User: The target is a YciI family protein from Oligoflexus: MKLYIYDLALRPDYHDVSTWDDKVQEVFAQHGEFLNRAVQHGRVMFVGRTDTQPQDNYGLVVFEADNQADAEEFMNQDPAIARGVMMGRAFPFKILRVTDQARKWQAW
The starting design is a 72-residue minibinder: SEEEKLKAQAEEMADILIKSLRKAKKKAESGEITQEELEDKVRKAYIAFFVMAPSDEESMEKLEKAGKEVLQ

Predicted complex (target, then binder):
């Protein structure tokens, strides 16, 4: 196992909140559920996103994978990517430092 | 200001979700969906807001209040 990161951002069709109908809302929920399960099972080490306007936001998912192909396969299981609401790219990753202080900011 | 824009977007998303929850409540009252399905939709609305909306305590509280009302 090695560490990887994938980023994600909303595809342009979904930048306006008014386009977030029931189907898009369901994809967002499934995306959150996918990430929560992956954290609970220990596959994902960190999930975060920028906290600004949705059209400008990007998310970051730090996770374990065997190689680049496995990393991309995992990323493509994310419902937000699989169902075409977000797009992302996977890269090898290295954690340089972590502080215990980060836990107090965990929102979920 | 930037802060005012973020609050407005969070409120807009909360309002969209609340409308969806109220539609689901009507479907549960008619028997089209079960109470368990309604509870699931409320939980999913909270997840969708949490993962996608700009942070805003007032909007989150508004959504949570609506979710509780829908489940009564």
């Amino acid at each position: 196992m090695k560490l990887y990161i994938y980023d994600l951002a909303l595809r342009p069709d979904y930048h306006d909140v008014s386009t977030w109908d029931d189907k898009v809302q369901e994809v967002f929920a499934q995306h959150g559920e996918f990430l929560n399960r992956a954290v609970q099972h220990g596959r994902v080490m960190f999930v975060g996103r920028t906290d600004t306007q949705p059209q400008d936001n990007y998310g970051l998912v730090v996770f374990e994978a065997d190689n680049q192909a496995d990393a991309e396969e995992f990323m493509n299981q994310d419902p937000a990517i699989a169902r075409g609401v977000m797009m992302g790219r996977a890269f090898p990753f290295k954690i340089l430092r972590v502080t215990d202080q980060a836990r107090k900011w965990q929102a979920w | 200001s930037e802060e005012e824009k973020l609050k407005a977007q969070a409120e807009e998303m909360a309002d969209i979700l609340i409308k969806s929850l109220r539609k689901a409540k009507k479907k549960a009252e008619s028997g089209e969906i079960t109470q368990e399905e309604l509870e699931d939709k409320v939980r999913k609305a909270y997840i969708a807001f949490f993962v996608m909306a700009p942070s805003d305590e007032e909007s989150m509280e508004k959504l949570e209040k609506a979710g509780k009302e829908v489940l009564q």
Where do they meet?

Model: Two binder helices and the following loop cover a site that includes the target's hydrophobic Val17, Trp20, Phe28 and Trp108, its acidic Asp22, Glu26 and Glu33, and its strand residue Arg49. All structures here are models, and the binding outcomes are predictions drawn from them.

User: What does V51F do in the second helix?

Model: Computed binding holds steady. Phenylalanine trades valine's contact with target Phe28 for Gly32, Leu35, Asn36 and Trp108. It keeps its backbone hydrogen bond to target Arg49, while binder Phe50 loses its own. The parent sequence stays.

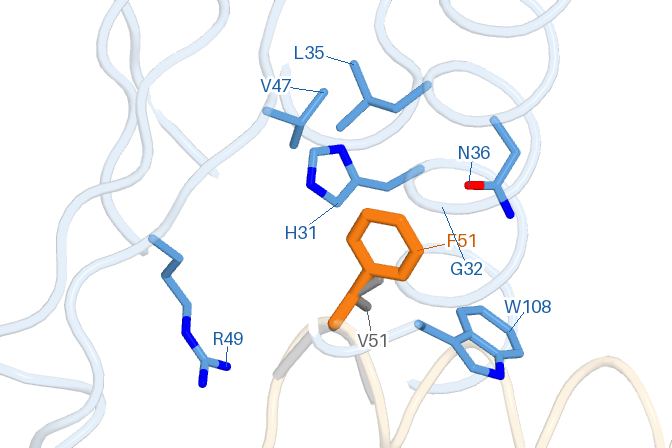
V51F near target Gly32, Leu35, Asn36 and Trp108, with the old side chain gray, the new one orange and target residues blue. In every panel, a dashed line is a polar contact in that particular model; some don't hold up in repeat predictions, and the text doesn't count them.

User: And K23S, in the first helix?

Model: The predicted effect is neutral. Serine gives up the salt bridge to target Asp22, suggesting that this charge pair is dispensable.

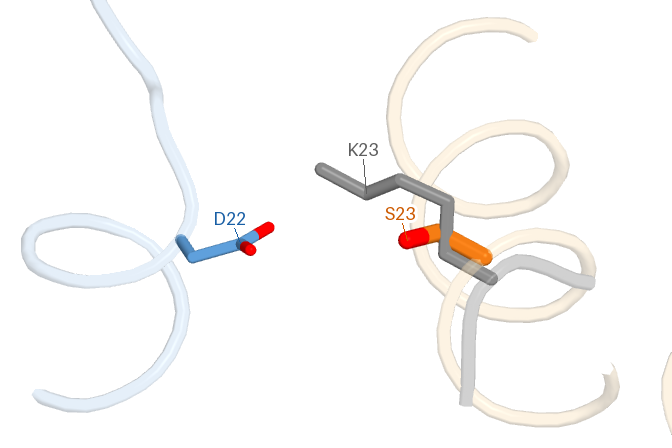
K23S beside target Asp22.

User: What about E2R+D15N?

Model: Expected binding is about the same. Arginine loses glutamate's hydrogen bond to target Thr52 and only grazes it. Binder position 15 has no lasting target contact either way.

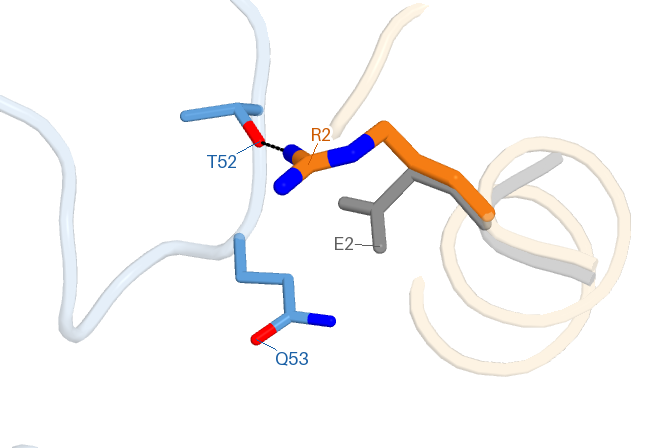
E2R near target Thr52 and Gln53.

User: How does E2Q fare?

Model: It also leaves computed binding level. Glutamine hydrogen-bonds to target Gln53 as well as Thr52, but bonds at this end of the helix seem to matter little.

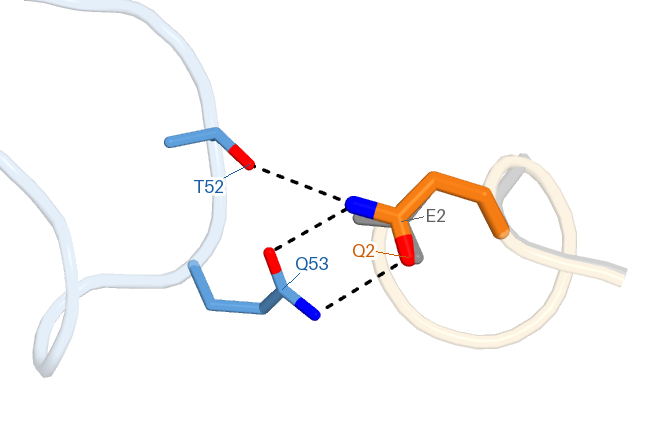
E2Q with target Thr52 and Gln53.

User: What happens with A48D in the second helix?

Model: Computed binding goes down sharply. Alanine only brushes target Gln25, Phe28 and Ala29. Aspartate presses against all three and hydrogen-bonds to the Ala29 backbone, while binder Glu12, Ile47 and Val51 each lose a contact. Burying a charge against this largely nonpolar patch probably costs more than the bond repays.

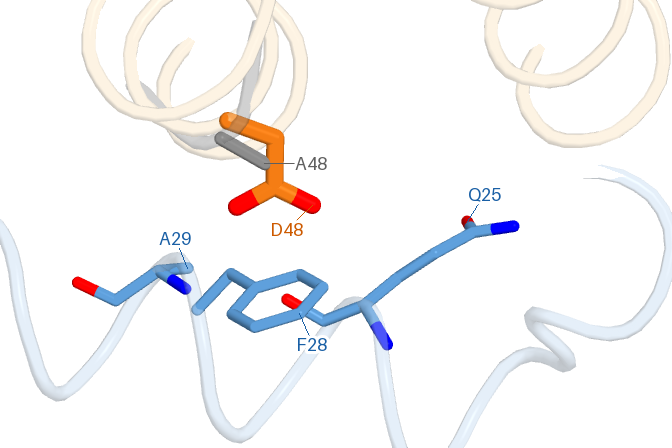
A48D facing target Gln25, Phe28 and Ala29.

User: And K44R, a turn earlier?

Model: No real change is predicted. Arginine preserves lysine's packing against target Ala29 and salt bridge to Glu26, and adds a bridge to Glu33 without evident benefit.

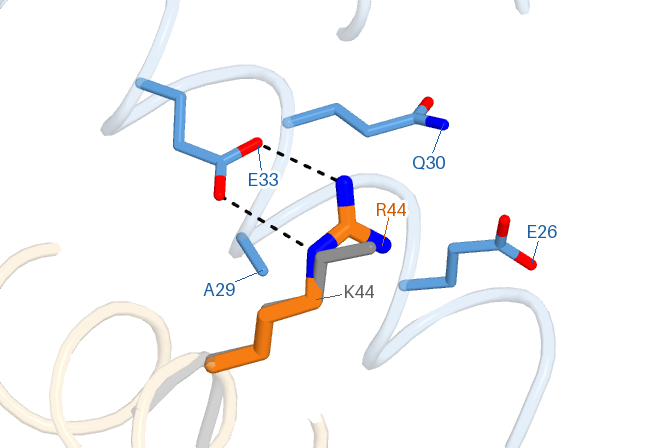
K44R among target Glu26, Ala29 and Glu33.

User: What does K44L do?

Model: This design is expected to be a much weaker binder. Leucine lies against target Ala29 and Glu33 and loses the Glu26 salt bridge. A hydrophobic group may sit poorly between glutamates that favor water or polar partners.

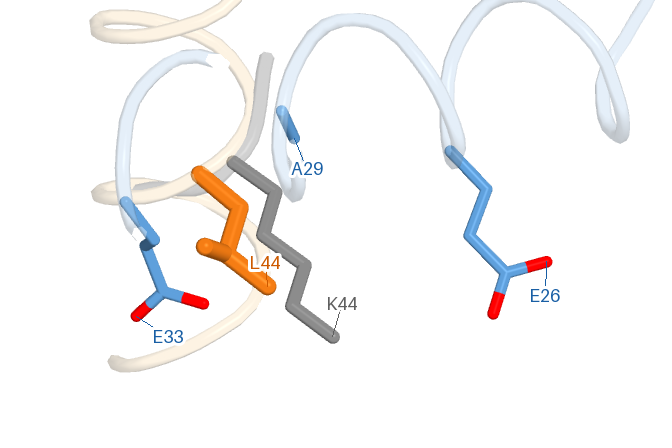
K44L with target Glu26, Ala29 and Glu33.

User: How about S55T in the loop?

Model: The prediction hardly moves. Threonine also carries a hydroxyl, and it preserves serine's backbone and side-chain hydrogen bonds to target Asp51.

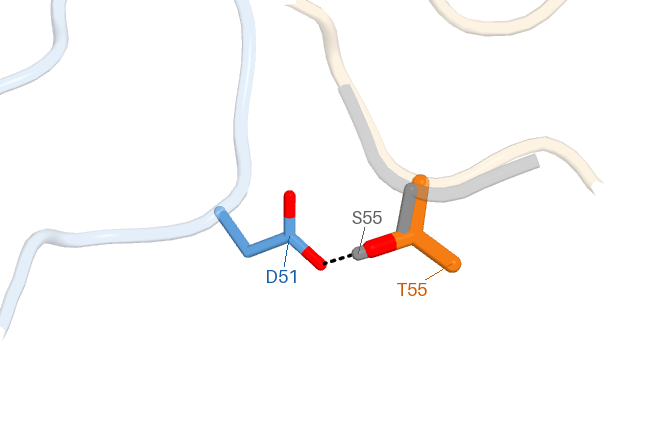
S55T beside target Asp51.

User: And A53Y, in the same loop?

Model: The predicted effect is strongly negative. Alanine's backbone hydrogen-bonds to target Arg49, but with tyrosine the binder cannot be placed reliably. The ring may be too bulky for a loop lying so close to the target's strand.

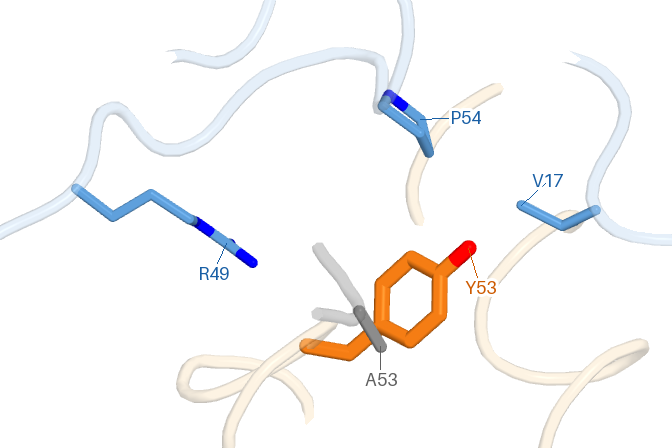
A53Y near target Val17, Arg49 and Pro54.

User: What comes of L6Y+V51Q?

Model: Computed binding is essentially unchanged. Tyrosine rests on target Thr52 and Gln53, as leucine does. Glutamine leaves target Phe28 for His31 and Gly32, hydrogen-bonding to His31 and retaining the backbone bond to Arg49. Binder position 51 appears to accept varied side chains.

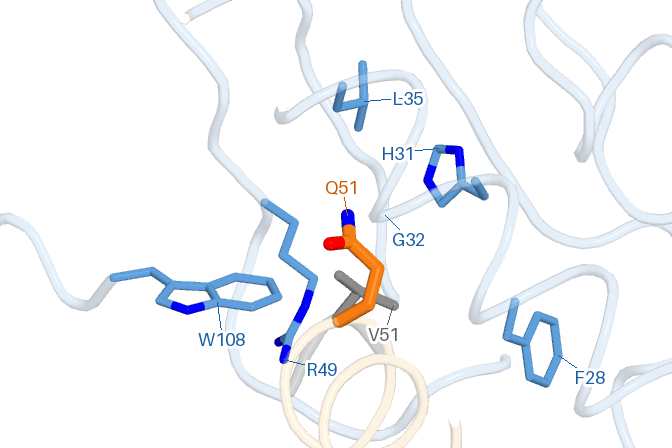
V51Q near target Phe28, His31, Gly32 and Arg49.

User: What about I47T+A53L?

Model: Computed binding goes far down. The model gives no dependable arrangement, so new contacts are unknown. Threonine could weaken isoleucine's hydrophobic packing on target Ala29, Gly32 and Trp108, while leucine could crowd the loop at Arg49. The latter fits the A53Y result, but this trial cannot separate the two.

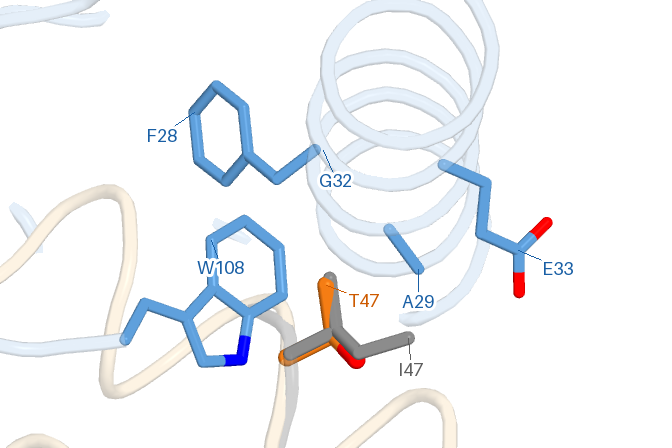
I47T near target Ala29, Gly32 and Trp108.

User: How does S20R fare in the first helix?

Model: A far weaker binder is expected. Serine hydrogen-bonds to target Asp22 and Gln25. Arginine loses both bonds, reaching instead to the target's Trp20 backbone and Asp21. It is probably too long to serve the nearby pair.

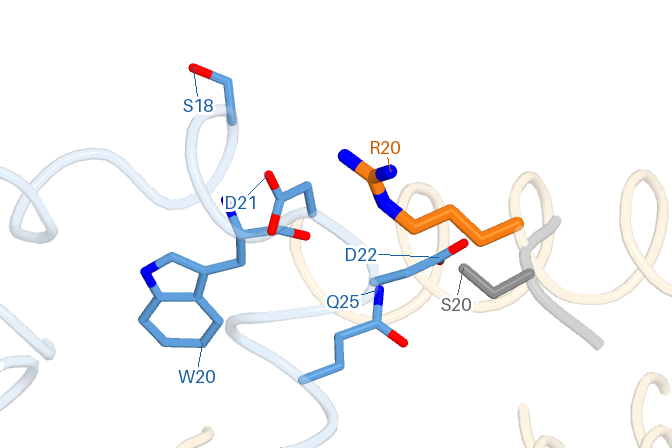
S20R with target Trp20, Asp21, Asp22 and Gln25.

User: What does K44E do?

Model: The predicted effect is neutral. Glutamate keeps the packing on target Ala29 but has no salt bridge to Glu26. Losing that bridge therefore seems insufficient to explain the leucine result. Lysine, arginine and glutamate share a long, water-friendly side chain, which may matter more than the sign of the charge.

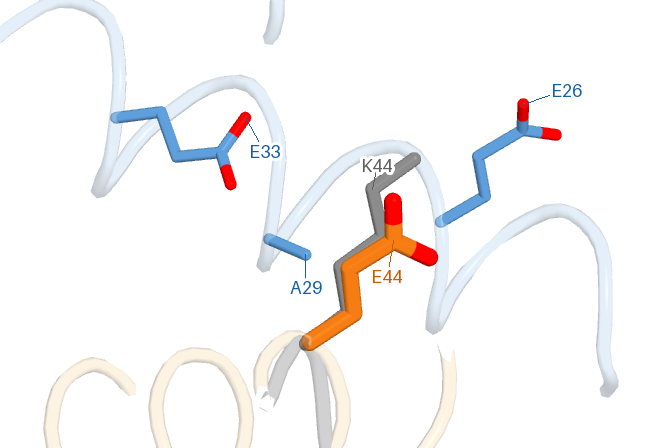
K44E among target Glu26, Ala29 and Glu33.

User: And A48V?

Model: Computed binding goes up. Valine packs against target Gln25, Phe28 and Ala29, which alanine scarcely reaches, although binder Val51 loses touch with Phe28. Aspartate meets the same three residues, so the gain likely comes from filling the space with a nonpolar group. A48V joins the parent sequence.

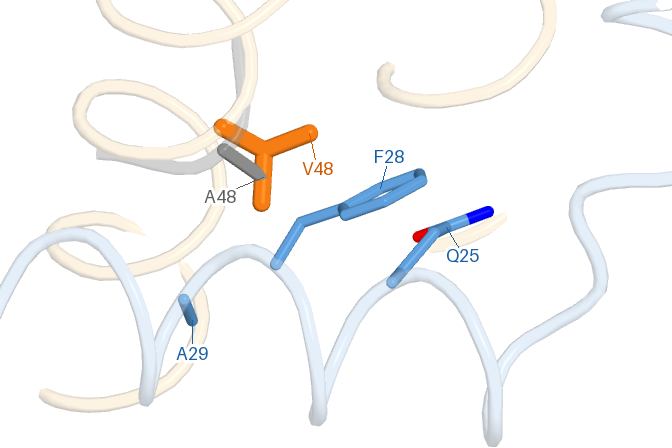
A48V facing target Gln25, Phe28 and Ala29.

User: What happens with I16V+F50H?

Model: The design is expected to be a stronger binder. Valine only skims target Val17, where isoleucine packs, along with Trp20 and Gln25. Histidine keeps phenylalanine's backbone bond to target Arg49 and packing on Trp108 but loses Ala107, and binder Val48 loses its packing on target Gln25. These contacts do not explain the gain, and neither substitution can be credited alone. Both enter the parent sequence.

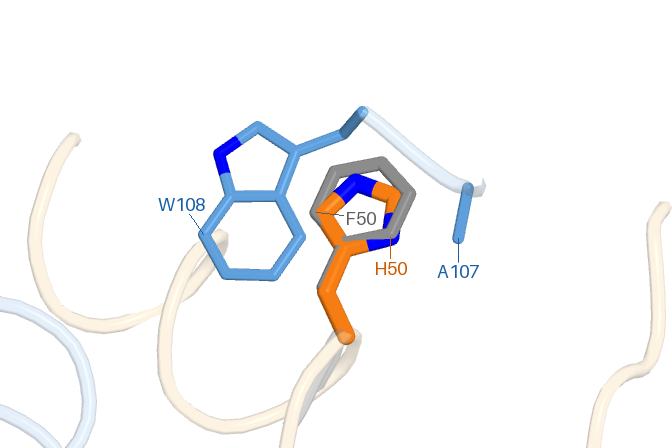
F50H beside target Ala107 and Trp108.

User: How about S20T+K23A?

Model: Expected binding matches that of the parent sequence, which is retained. Threonine keeps serine's hydrogen bonds to target Asp22 and Gln25 and adds packing on Gln25, consistent with a short hydroxyl side chain suiting this spot. Alanine drops the Asp22 salt bridge, which again looks optional.

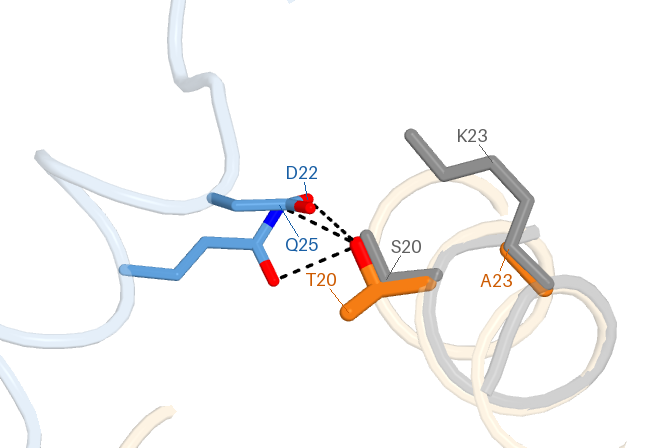
S20T+K23A near target Asp22 and Gln25.

User: What does M13I do in the first helix?

Model: The predicted effect is positive. Methionine packs on target Trp20, whereas isoleucine engages both Trp20 and Val17, and binder Val48 regains its contact with target Gln25. The branched side chain may fit this hydrophobic patch more snugly. M13I is carried into the parent sequence.

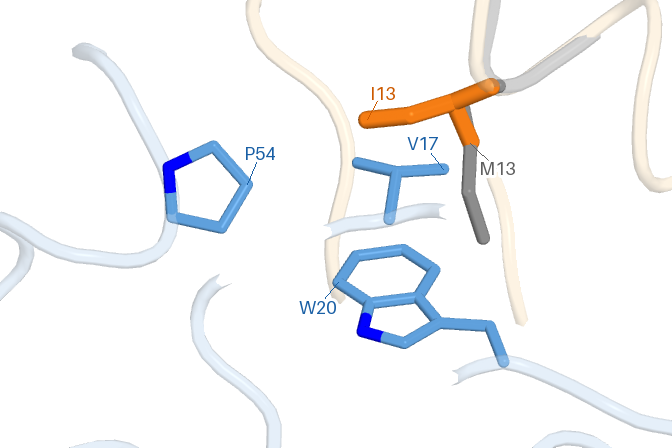
M13I with target Val17, Trp20 and Pro54.

User: And F49W, in the second helix?

Model: Computed binding stays about level, so the substitution is not kept. Either ring makes only glancing contact with target Arg49. Elsewhere, binder Lys41 gains a salt bridge to target Asp22 and binder Pro54 meets target Thr52, with no clear benefit.

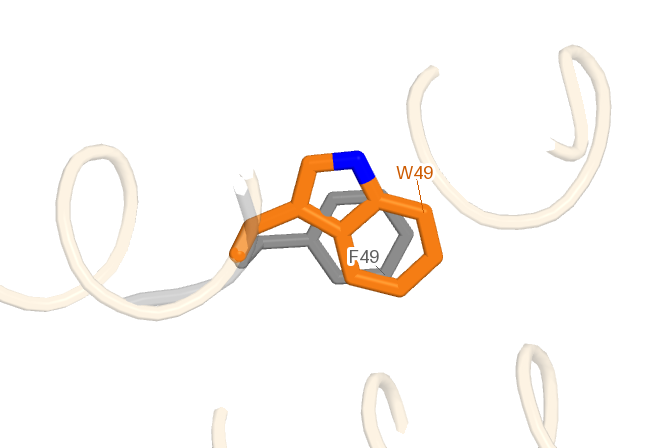
F49W, with no target residue close enough to be drawn.

User: Which design comes out best?

Model: The one carrying M13I+I16V+A48V+F50H, which is predicted to bind far more strongly than the starting design and has a confidently modeled interface. Its sequence is: SEEEKLKAQAEEIADVLIKSLRKAKKKAESGEITQEELEDKVRKAYIVFHVMAPSDEESMEKLEKAGKEVLQ

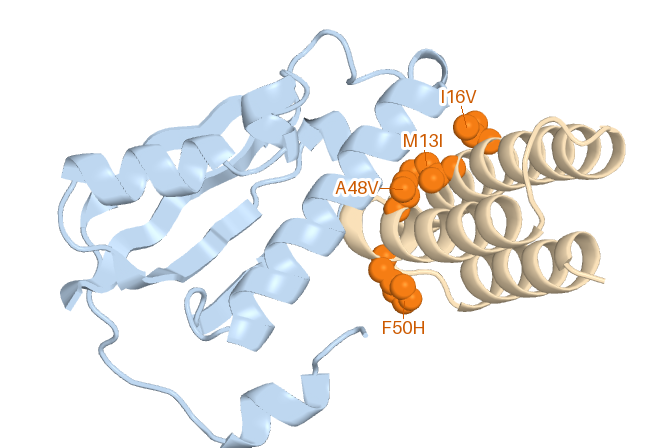
The final complex, with the target pale blue, the binder pale orange and side chains that differ from the start as orange spheres.

User: What does this target want from a binder?

Model: The predictions favor branched hydrophobic side chains at binder position 48, against target Phe28 and Ala29, and at 13, against target Val17 and Trp20. Binder Val16 and His50 are favored as a pair. Binder Ile47 packs on target Trp108, and binder Met52 on target Leu10, Trp20, Phe28 and Met86, though neither is varied alone.

The polar anchors in the models are backbone bonds from binder positions 50, 51 and 53 to target Arg49, plus serine or threonine at binder 20 for target Asp22 and Gln25, and at binder 55 for target Asp51. Binder position 44 accepts a long side chain of either charge, while 2, 23 and 51 appear tolerant. The predictions argue against aspartate at binder 48, leucine at 44, arginine at 20 and bulk at 53, and extra salt bridges alone bring no computed gain.